# Designing a minibinder against shikimate kinase

The target is shikimate kinase from Geovibrionaceae.

Target sequence: MKNIYLIGFMGTGKSSVGRLLAEDLGASYVDTDQMVIEKTGREITNIFEEDSEEDFRRLETEVLSEVVDKENLVVSTGGGIVVTMGNLEAMRQTGFVVTLIADANTILERISSDETCRPLLEVEEPFEEIKRLLFERASFYINAHHIVDTSDITPREAADCILEKLKEYNG

Starting binder sequence: SELDKYPFTEDEKRRFRVMYRYLAKVMGLSEEYVEGGGDPENRRKARRLFRELLRAFLAYKRRVAAQQ

A model of the two together, with the target as the first chain:
């Protein structure tokens, strides 16, 4: 089975949907952010604060390169992985790419309830920052094979939708 | 439609429209304004959003083509 890549902003359900997909397909689930954490022994927030966003993006691309050489994976990716030149194309060349989107309020609510906030969203105007990042990344998110809105559906329903589209993609 | 001027597949046009409607909603524009109705000021904002997203999408496709 070729890989399935889930892209999209944080708080759109990539982890929960990805885990269900992996279970359904008998595939392994991986998360590129967790791979960076394991590779470095450092939390992502600490990499941003102590080194730089550029250093994180380099590490992110390194772990993605390890993933694209494998098969039978469902891959949850960091929300900004697509902005690095070549990453989206590498994913498209090696598997089925799905963008997850959700209402901005849904994203903010999910991020606010998660103790692992990303540093880029610890600002005076988190809602405005979410809008800016979504706008910046939107042209990349279009270039997936499929887009799923997770705002008003369960992770189970989102996974089922993706499985249906995967059959068409493979067909 | 404005997308028909470009060599986009039907799937590409569909995904673009999904993303455009999504961003419009994020910006507080109603789906009515996205479809060309409603208040003139909001229609101008929606048209600007559409053109900016299209420009970014075309720029991305040019960069990908240049790498090949």
């Amino acid at each position: 089975m070729k890989n399935i890549y889930l892209i999209g902003f944080m708080g759109t359900g990539k982890s929960s949907v990805g885990r269900l997909l992996a279970e359904d397909l008998g595939a392994s689930y991986v998360d590129t952010d967790q791979m960076v954490i394991e590779k470095t022994g450092r939390e992502i927030t600490n990499i941003f604060e102590e080194d730089s966003e550029e250093d994180f993006r380099r590490l992110e691309t390194e772990v993605l390169s390890e993933v694209v050489d494998k098969e039978n994976l469902v891959v949850s990716t960091g929300g900004g992985i697509v902005v690095t030149m070549g990453n989206l194309e590498a994913m498209r060349q090696t598997g089925f790419v799905v963008t997850l989107i959700a209402d901005a309020n849904t994203i903010l609510e999910r991020i606010s309830s998660d103790e692992t906030c990303r540093p880029l969203l610890e600002v005076e105007e988190p809602f405005e920052e979410i809008k800016r990042l979504l706008f910046e990344r939107a042209s990349f998110y279009i270039n997936a094979h499929h887009i799923v809105d997770t705002s008003d559906i369960t992770p189970r329903e989102a996974a089922d939708c993706i499985l249906e589209k995967l059959k068409e993609y493979n067909g | 439609s404005e997308l028909d001027k470009y060599p986009f597949t039907e799937d590409e046009k569909r995904r673009f429209r999904v993303m455009y409607r999504y961003l419009a909603k994020v910006m507080g524009l109603s789906e009515e304004y996205v479809e060309g109705g409603g208040d003139p000021e909001n229609r101008r904002k929606a048209r600007r959003l559409f053109r900016e997203l299209l420009r970014a999408f075309l720029a991305y496709k040019r960069r990908v083509a240049a790498q090949q």

All structures and binding outcomes here are computed predictions rather than experimental measurements.

## Round 1: R15L, L23I and V64R

R15L, L23I and V64R on the binder send predicted binding far below that of the starting design. Originally, R15 in binder helix 1 hydrogen-bonds to the backbone of target I142 and A144, L23 rests against target L134 and F135, and V64 in helix 3 touches target E89. The variant cannot be placed reliably, so its contacts are unknown. Leucine cannot make arginine's side-chain hydrogen bonds, which is one plausible cause.

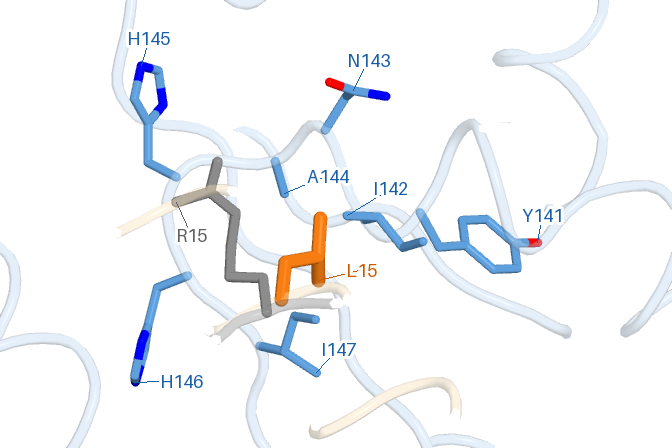
R15L overlaid on the earlier pose near target I142, A144 and I147, with the old side chain gray, the new one orange and target residues blue. Throughout, dashed lines are the polar contacts of just the one model drawn; the text goes by what most predictions agree on, which may be fewer bonds.

## Round 2: L23Y, Y60S and R63V

If L23Y, Y60S and R63V are introduced, binding is expected to weaken greatly. Binder Y23 keeps leucine's partners, reaches target A138 and hydrogen-bonds to the backbone of target L134. In helix 3, however, S60 retains only target N143, giving up L88, F140 and the hydrogen bond to E89, while V63 lets go of target M85. Losing the large ring at position 60 may outweigh any gains.

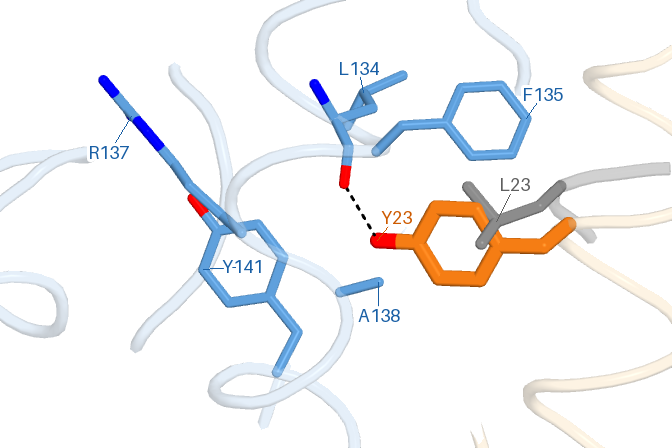
L23Y beside target L134, F135 and A138.

## Round 3: Y22F and Y60P

Against the best design so far, Y22F with Y60P is predicted to be much weaker. Binder F22 still lies against target I101, A102 and L134 and adds D103, but lacks the hydroxyl that bonds to the A102 backbone. Binder P60 touches only target N143, and proline may also distort helix 3. Either replacement could account for the drop.

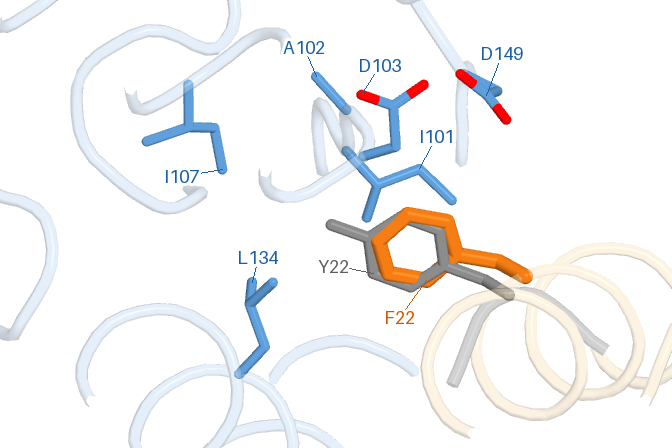
Y22F among target I101, A102, D103 and L134.

## Round 4: L49F and Y60E

With L49F and Y60E, the modelled binder appears to hold the target less tightly. In helix 3, F49 settles against target F135, which leucine only grazes. Binder E60 keeps target F140 but loses L88, N143 and the hydrogen bond to E89. A carboxylate is probably a poor substitute for tyrosine so near that acidic residue.

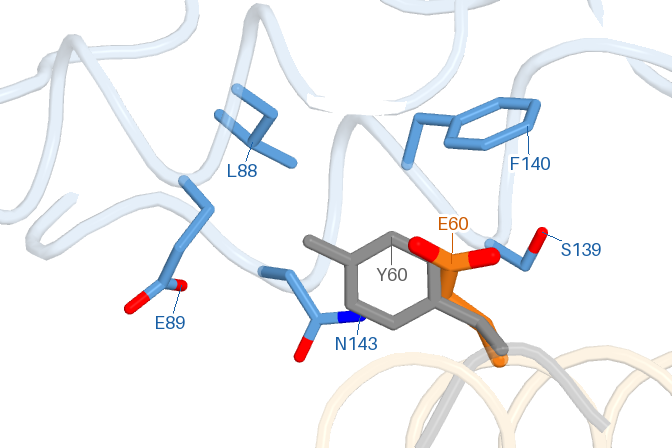
Y60E with target L88, E89, F140 and N143.

## Round 5: L23F, V64Q and Q67M

Introducing L23F, V64Q and Q67M sharply decreases predicted affinity. Binder F23 reaches target A138 as well as L134 and F135, but binder M19 loses A138 and binder Y22 loses L134, suggesting that the ring crowds its neighbours. At the end of helix 3, Q64 only brushes target E89 and M67 leaves target M85. These effects cannot be separated.

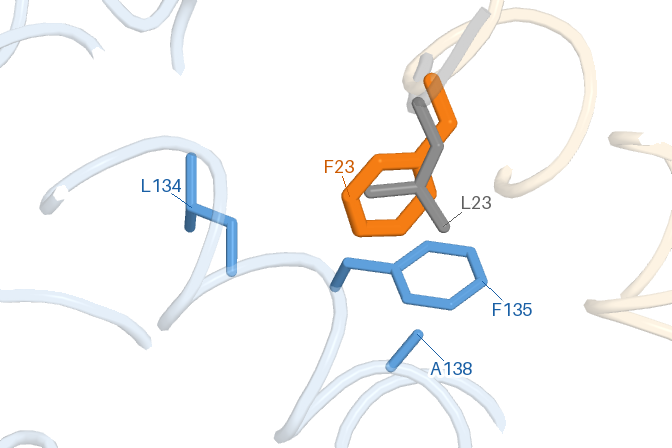
L23F next to target L134, F135 and A138.

## Round 6: M27F and A56R

M27F and A56R on the binder move predicted binding up. In helix 1, M27 has no lasting partner, whereas F27 lies against target K131 and F135. In helix 3, A56 just grazes target S139, whereas the longer R56 reaches F135. Covering this aromatic ring from both helices plausibly explains the gain, though neither replacement is tested alone. Both are carried forward into the best design so far.

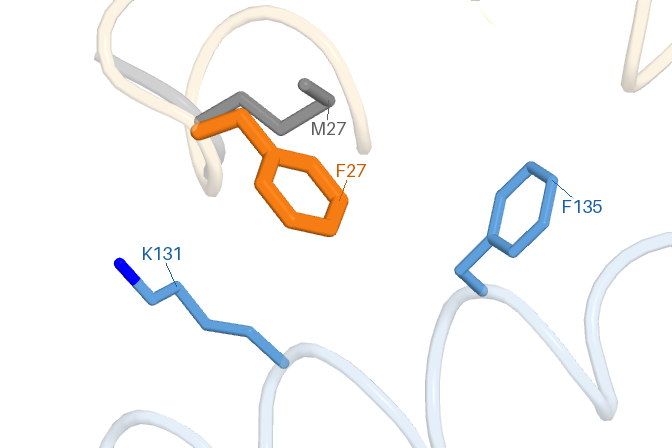
M27F with target K131 and F135.

## Round 7: L23E and F57L

If L23E and F57L are introduced, binding is expected to stay about the same. Binder E23 loses target L134 but keeps F135 and A138, and L57 in helix 3 keeps target I142 but loses N143. Nearby packing may compensate, as binder M19 gains target I101 and I147, and binder L53 gains target F135. Neither replacement is kept.

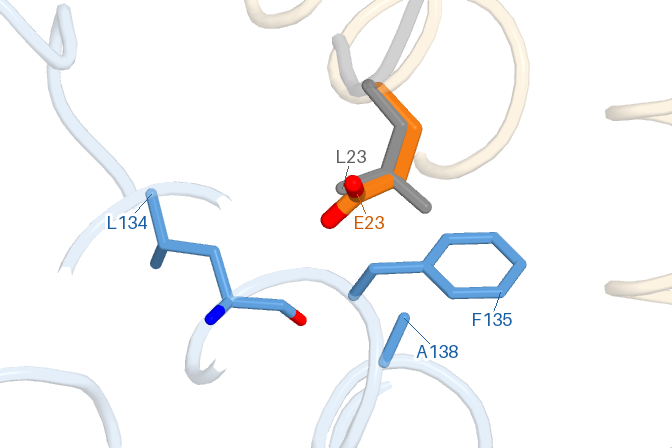
L23E facing target L134, F135 and A138.

## Round 8: D11E, V26P and L58I

Compared with the best design so far, D11E, V26P and L58I give far weaker computed binding. Binder positions 11 and 58 make no stable contact before or after. V26 nestles among target A104, K131 and L134, while P26 scarcely reaches K131. Proline probably disturbs helix 1 as well, since binder V18 loses target I147 and binder F27 loses target F135.

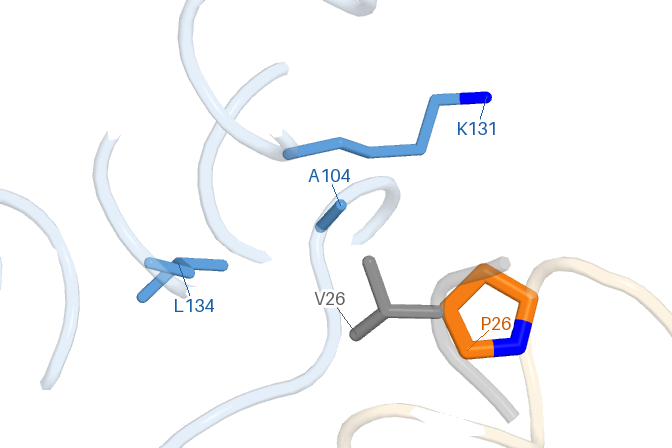
V26P near target A104, K131 and L134.

## Round 9: D39E and Q67A

With D39E and Q67A, the binder is predicted to bind about as tightly. Position 39 sits in a binder loop and engages the target with neither side chain. Shortening binder Q67 removes its contact with target M85, so that contact at the tip of helix 3 seems dispensable. The best design so far stays unchanged.

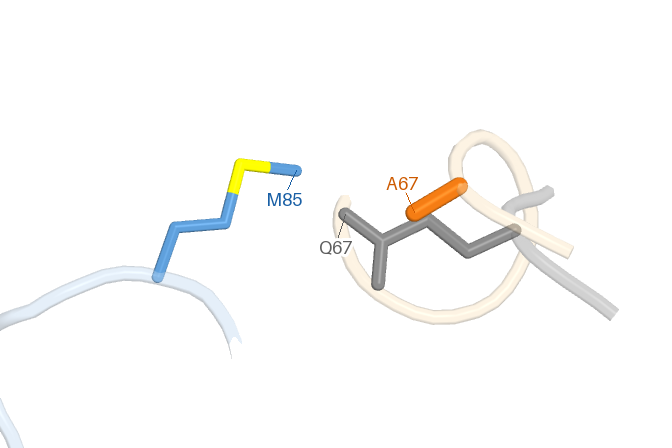
Q67A beside target M85.

## Round 10: F16I and F57L

Introducing F16I and F57L leaves predicted affinity essentially unchanged. Both binder phenylalanines touch target I142, and so do their smaller successors, with L57 trading target N143 for S139. This part of the target seems to accept aliphatic side chains as readily as rings. The replacements are not carried forward.

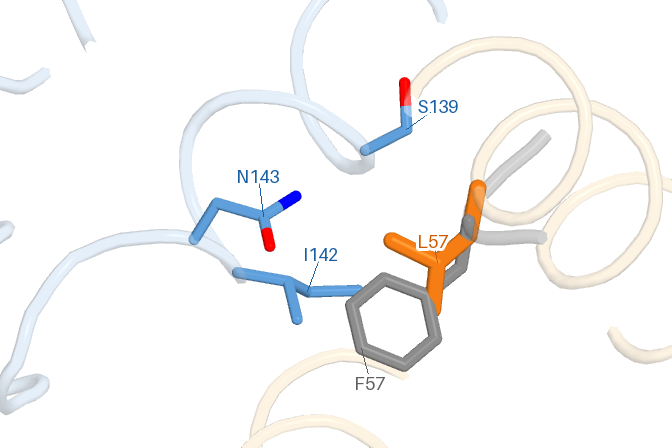
F57L with target S139, I142 and N143.

## Round 11: R15A, E52Q and L53V

R15A, E52Q and L53V on the binder bring computed binding down steeply, and the pose shifts. Binder A15 loses arginine's hydrogen bonds to the backbone of target I142 and A144, along with its packing against I147. In helix 3, V53 no longer reaches target A138 and I142, while Q52 stays on F135. The shortened side chains at 15 and 53 are the likelier causes.

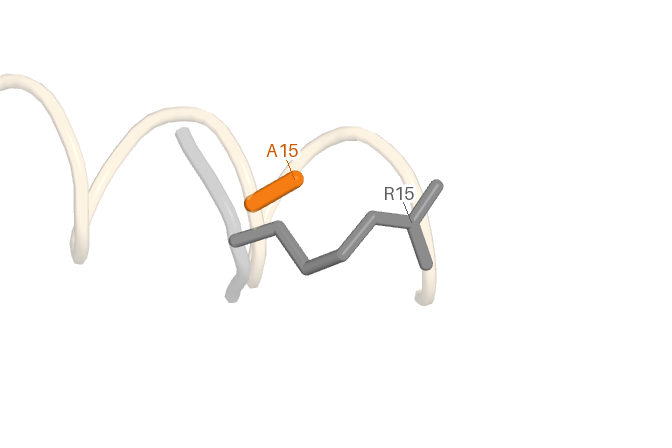
R15A, with the old binder overlaid on the new pose and no target residue near enough to draw.

## Round 12: M19E and L53A

If M19E and L53A are introduced, binding is predicted to weaken severely. Binder M19 and L53 normally meet over target A138 and I142, with M19 also touching Y141. E19 loses Y141 and brings a charge to this nonpolar patch, while A53 merely skims target F135. The binder moves, and its R15 loses the hydrogen bonds to the target backbone. Hydrophobic packing here probably helps hold the interface in register.

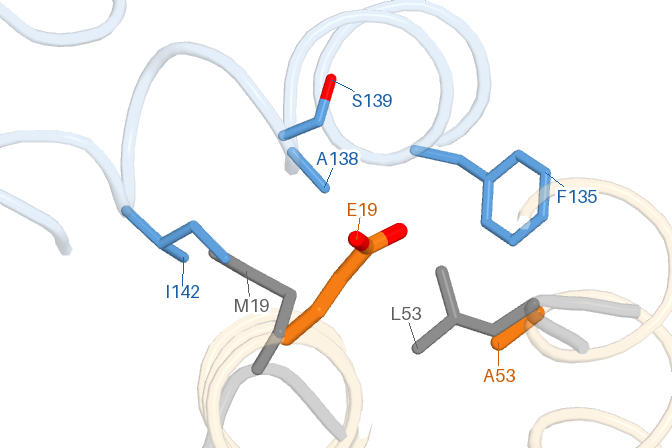
M19E and L53A near target F135, A138 and I142, with the old binder overlaid on the new pose.

## Round 13: F16Y, V18T and R63N

Against the best design so far, F16Y, V18T and R63N are roughly equivalent in predicted binding. Binder Y16 stays on target I142 and T18 on target I147, so both positions seem able to accommodate a hydroxyl. Binder N63 drops the contact with target M85 at no evident cost. None of these replacements is kept.

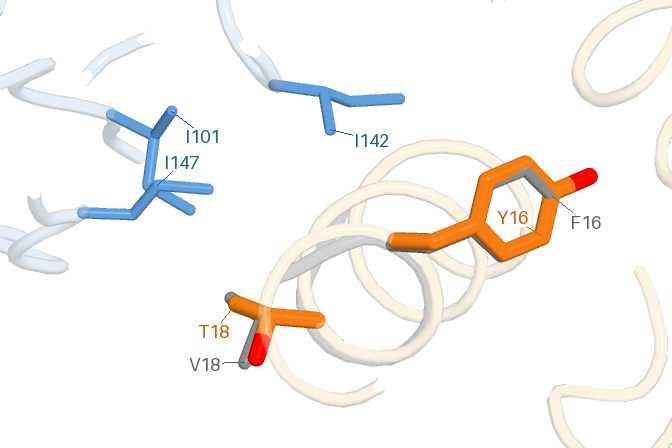
V18T and F16Y with target I101, I142 and I147.

## Round 14: M19E and R56I

With M19E and R56I, the binder is predicted to bind far less tightly. Beforehand, binder M19 sits among target A138, Y141 and I142, and R56 covers target F135. No dependable pose emerges for the variant. This second setback involving M19E suggests that burying a charge there is costly, although each time another replacement accompanies it.

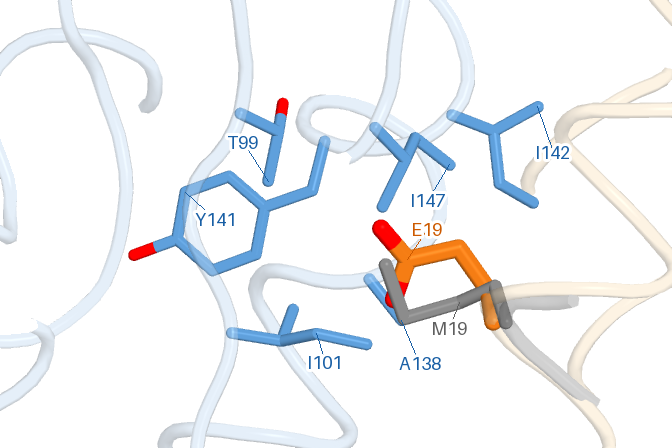
M19E overlaid on the earlier pose, among target I101, A138, Y141, I142 and I147.

## Round 15: R56V and R63V

Introducing R56V and R63V greatly lowers computed affinity. Binder V56 touches target S139 instead of F135, and V63 loses target M85. Binder E52 also comes off target F135, and L53 off target A138. Valine is short and favors helices less than arginine does, so lost reach and a less stable helix 3 may both contribute.

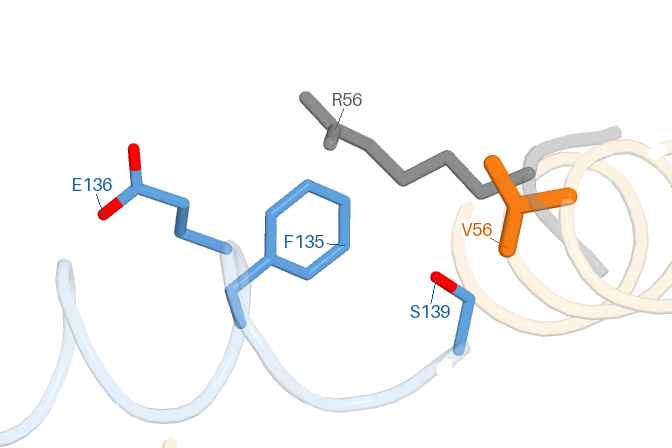
R56V beside target F135, E136 and S139.

## Round 16: Y33D, G37R and E52R

Y33D, G37R and E52R on the binder lift predicted binding above the best design so far. Position 33 in helix 2 and position 37 in a loop have no persistent target contact in either form. Binder R52 lies on target F135 as glutamate does, while binder R56 now also meets target E136 and hydrogen-bonds to its backbone. Swapping a negative charge for a positive one near E136 may help, but the distant replacements could matter too. All three are carried forward.

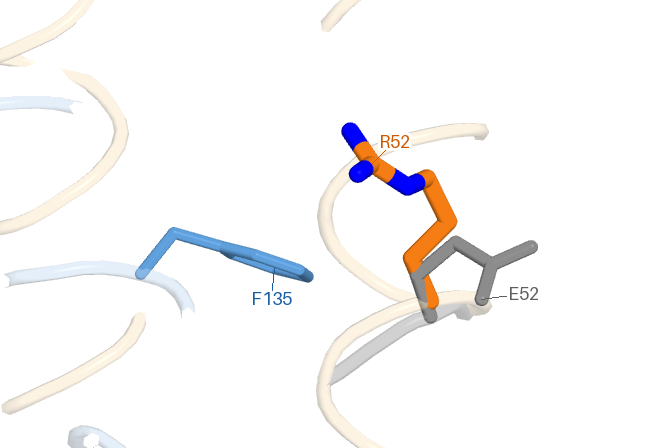
E52R next to target F135.

## Round 17: E12K, Y22F and V64T

If E12K, Y22F and V64T are introduced, binding is expected to weaken. Binder K12 loses only a glancing contact with target I142, and T64 stays against target E89. Binder F22 again keeps its ring in place but forfeits the hydrogen bond to the backbone of target A102. That bond is the clearest loss, though its effect is not isolated.

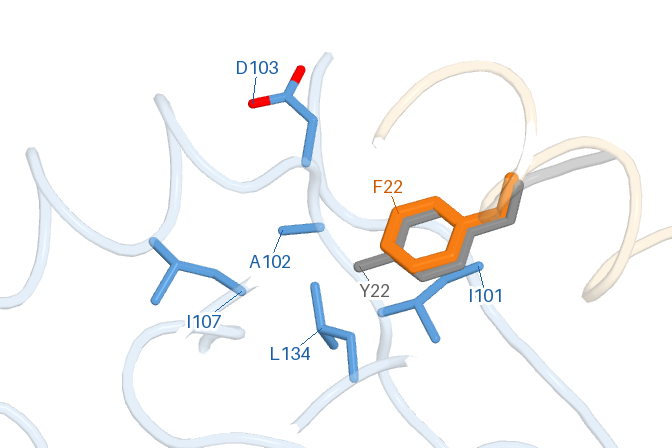
Y22F with target I101, A102, D103 and L134.

## Round 18: L23R and Y60F

Relative to the best design so far, L23R with Y60F is far weaker in predicted binding. Binder R23 hydrogen-bonds to the backbone of target F135 but leaves L134. Binder F60 touches target L88, E89, R92 and N143, yet loses F140 and the hydrogen bond to E89. Binder M19, F27 and R52 also lose target Y141, K131 and F135, respectively. A new salt bridge from binder D11 to target K165 apparently cannot offset this disruption.

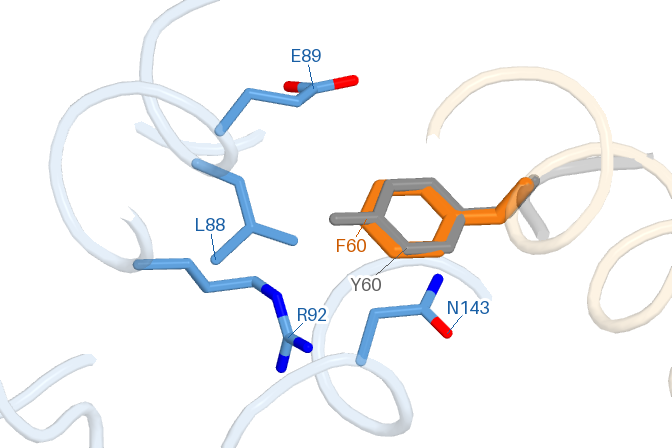
Y60F near target L88, E89, R92 and N143, with the old binder overlaid on the new pose.

## Round 19: E12D, F27L and Y60R

With E12D, F27L and Y60R, the modelled binder appears to bind much less tightly. Binder D12 loses a marginal contact with target I142. L27 gives up target F135 and hardly reaches K131, while R60 keeps target F140 without N143 or the hydrogen bond to E89. Removing both aromatic rings probably loosens the fit of helices 1 and 3.

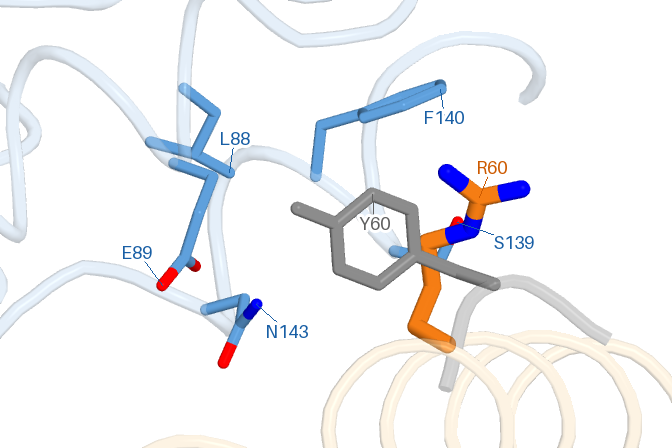
Y60R with target E89, F140 and N143.

## The resulting design

The best design overall comes from round 16 and carries M27F, Y33D, G37R, E52R and A56R. It is predicted to bind far better than the starting design, and its interface is modelled with confidence.

Final binder sequence: SELDKYPFTEDEKRRFRVMYRYLAKVFGLSEEDVEGRGDPENRRKARRLFRRLLRRFLAYKRRVAAQQ

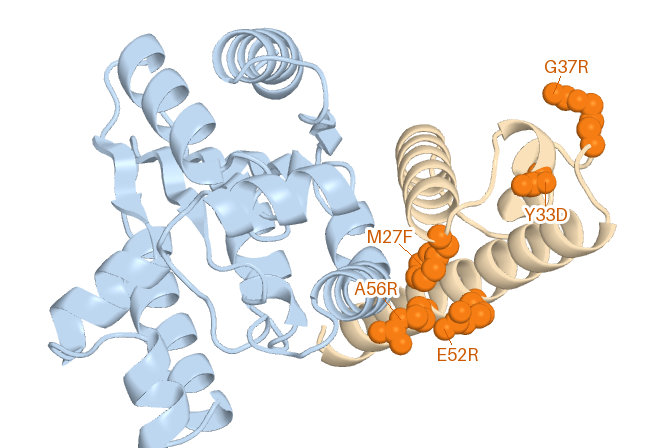
The final complex, with the target pale blue, the binder pale orange and side chains that differ from the start as orange spheres.

## What this target wants from a binder

The predictions favor a hydrophobic face, formed by binder helices 1 and 3, over the target helix bearing L134, F135, A138, Y141 and I142. Binder M19 and L53 fill the centre, with L23 and V26 alongside. Both improvements involve the surroundings of target F135, where the favored binder has an aromatic ring at 27 and long, positive side chains at 52 and 56.

Around this core, the predictions favor side chains that both pack and hydrogen-bond: binder R15 to the backbone of target I142 and A144, Y22 to the backbone of target A102, and Y60 to target E89. Every variant that replaces one of them fares worse, though always in combination with other changes.

Binder positions 16, 18 and 57 accept conservative replacements, and the contacts of 63 and 67 with target M85 each appear optional. Binder position 23 tolerates glutamate, while isoleucine, phenylalanine, tyrosine and arginine appear there only in poorer variants. The predictions argue against proline in the contacting helices, a negative charge at 19, and shorter side chains at 15, 53 or 56.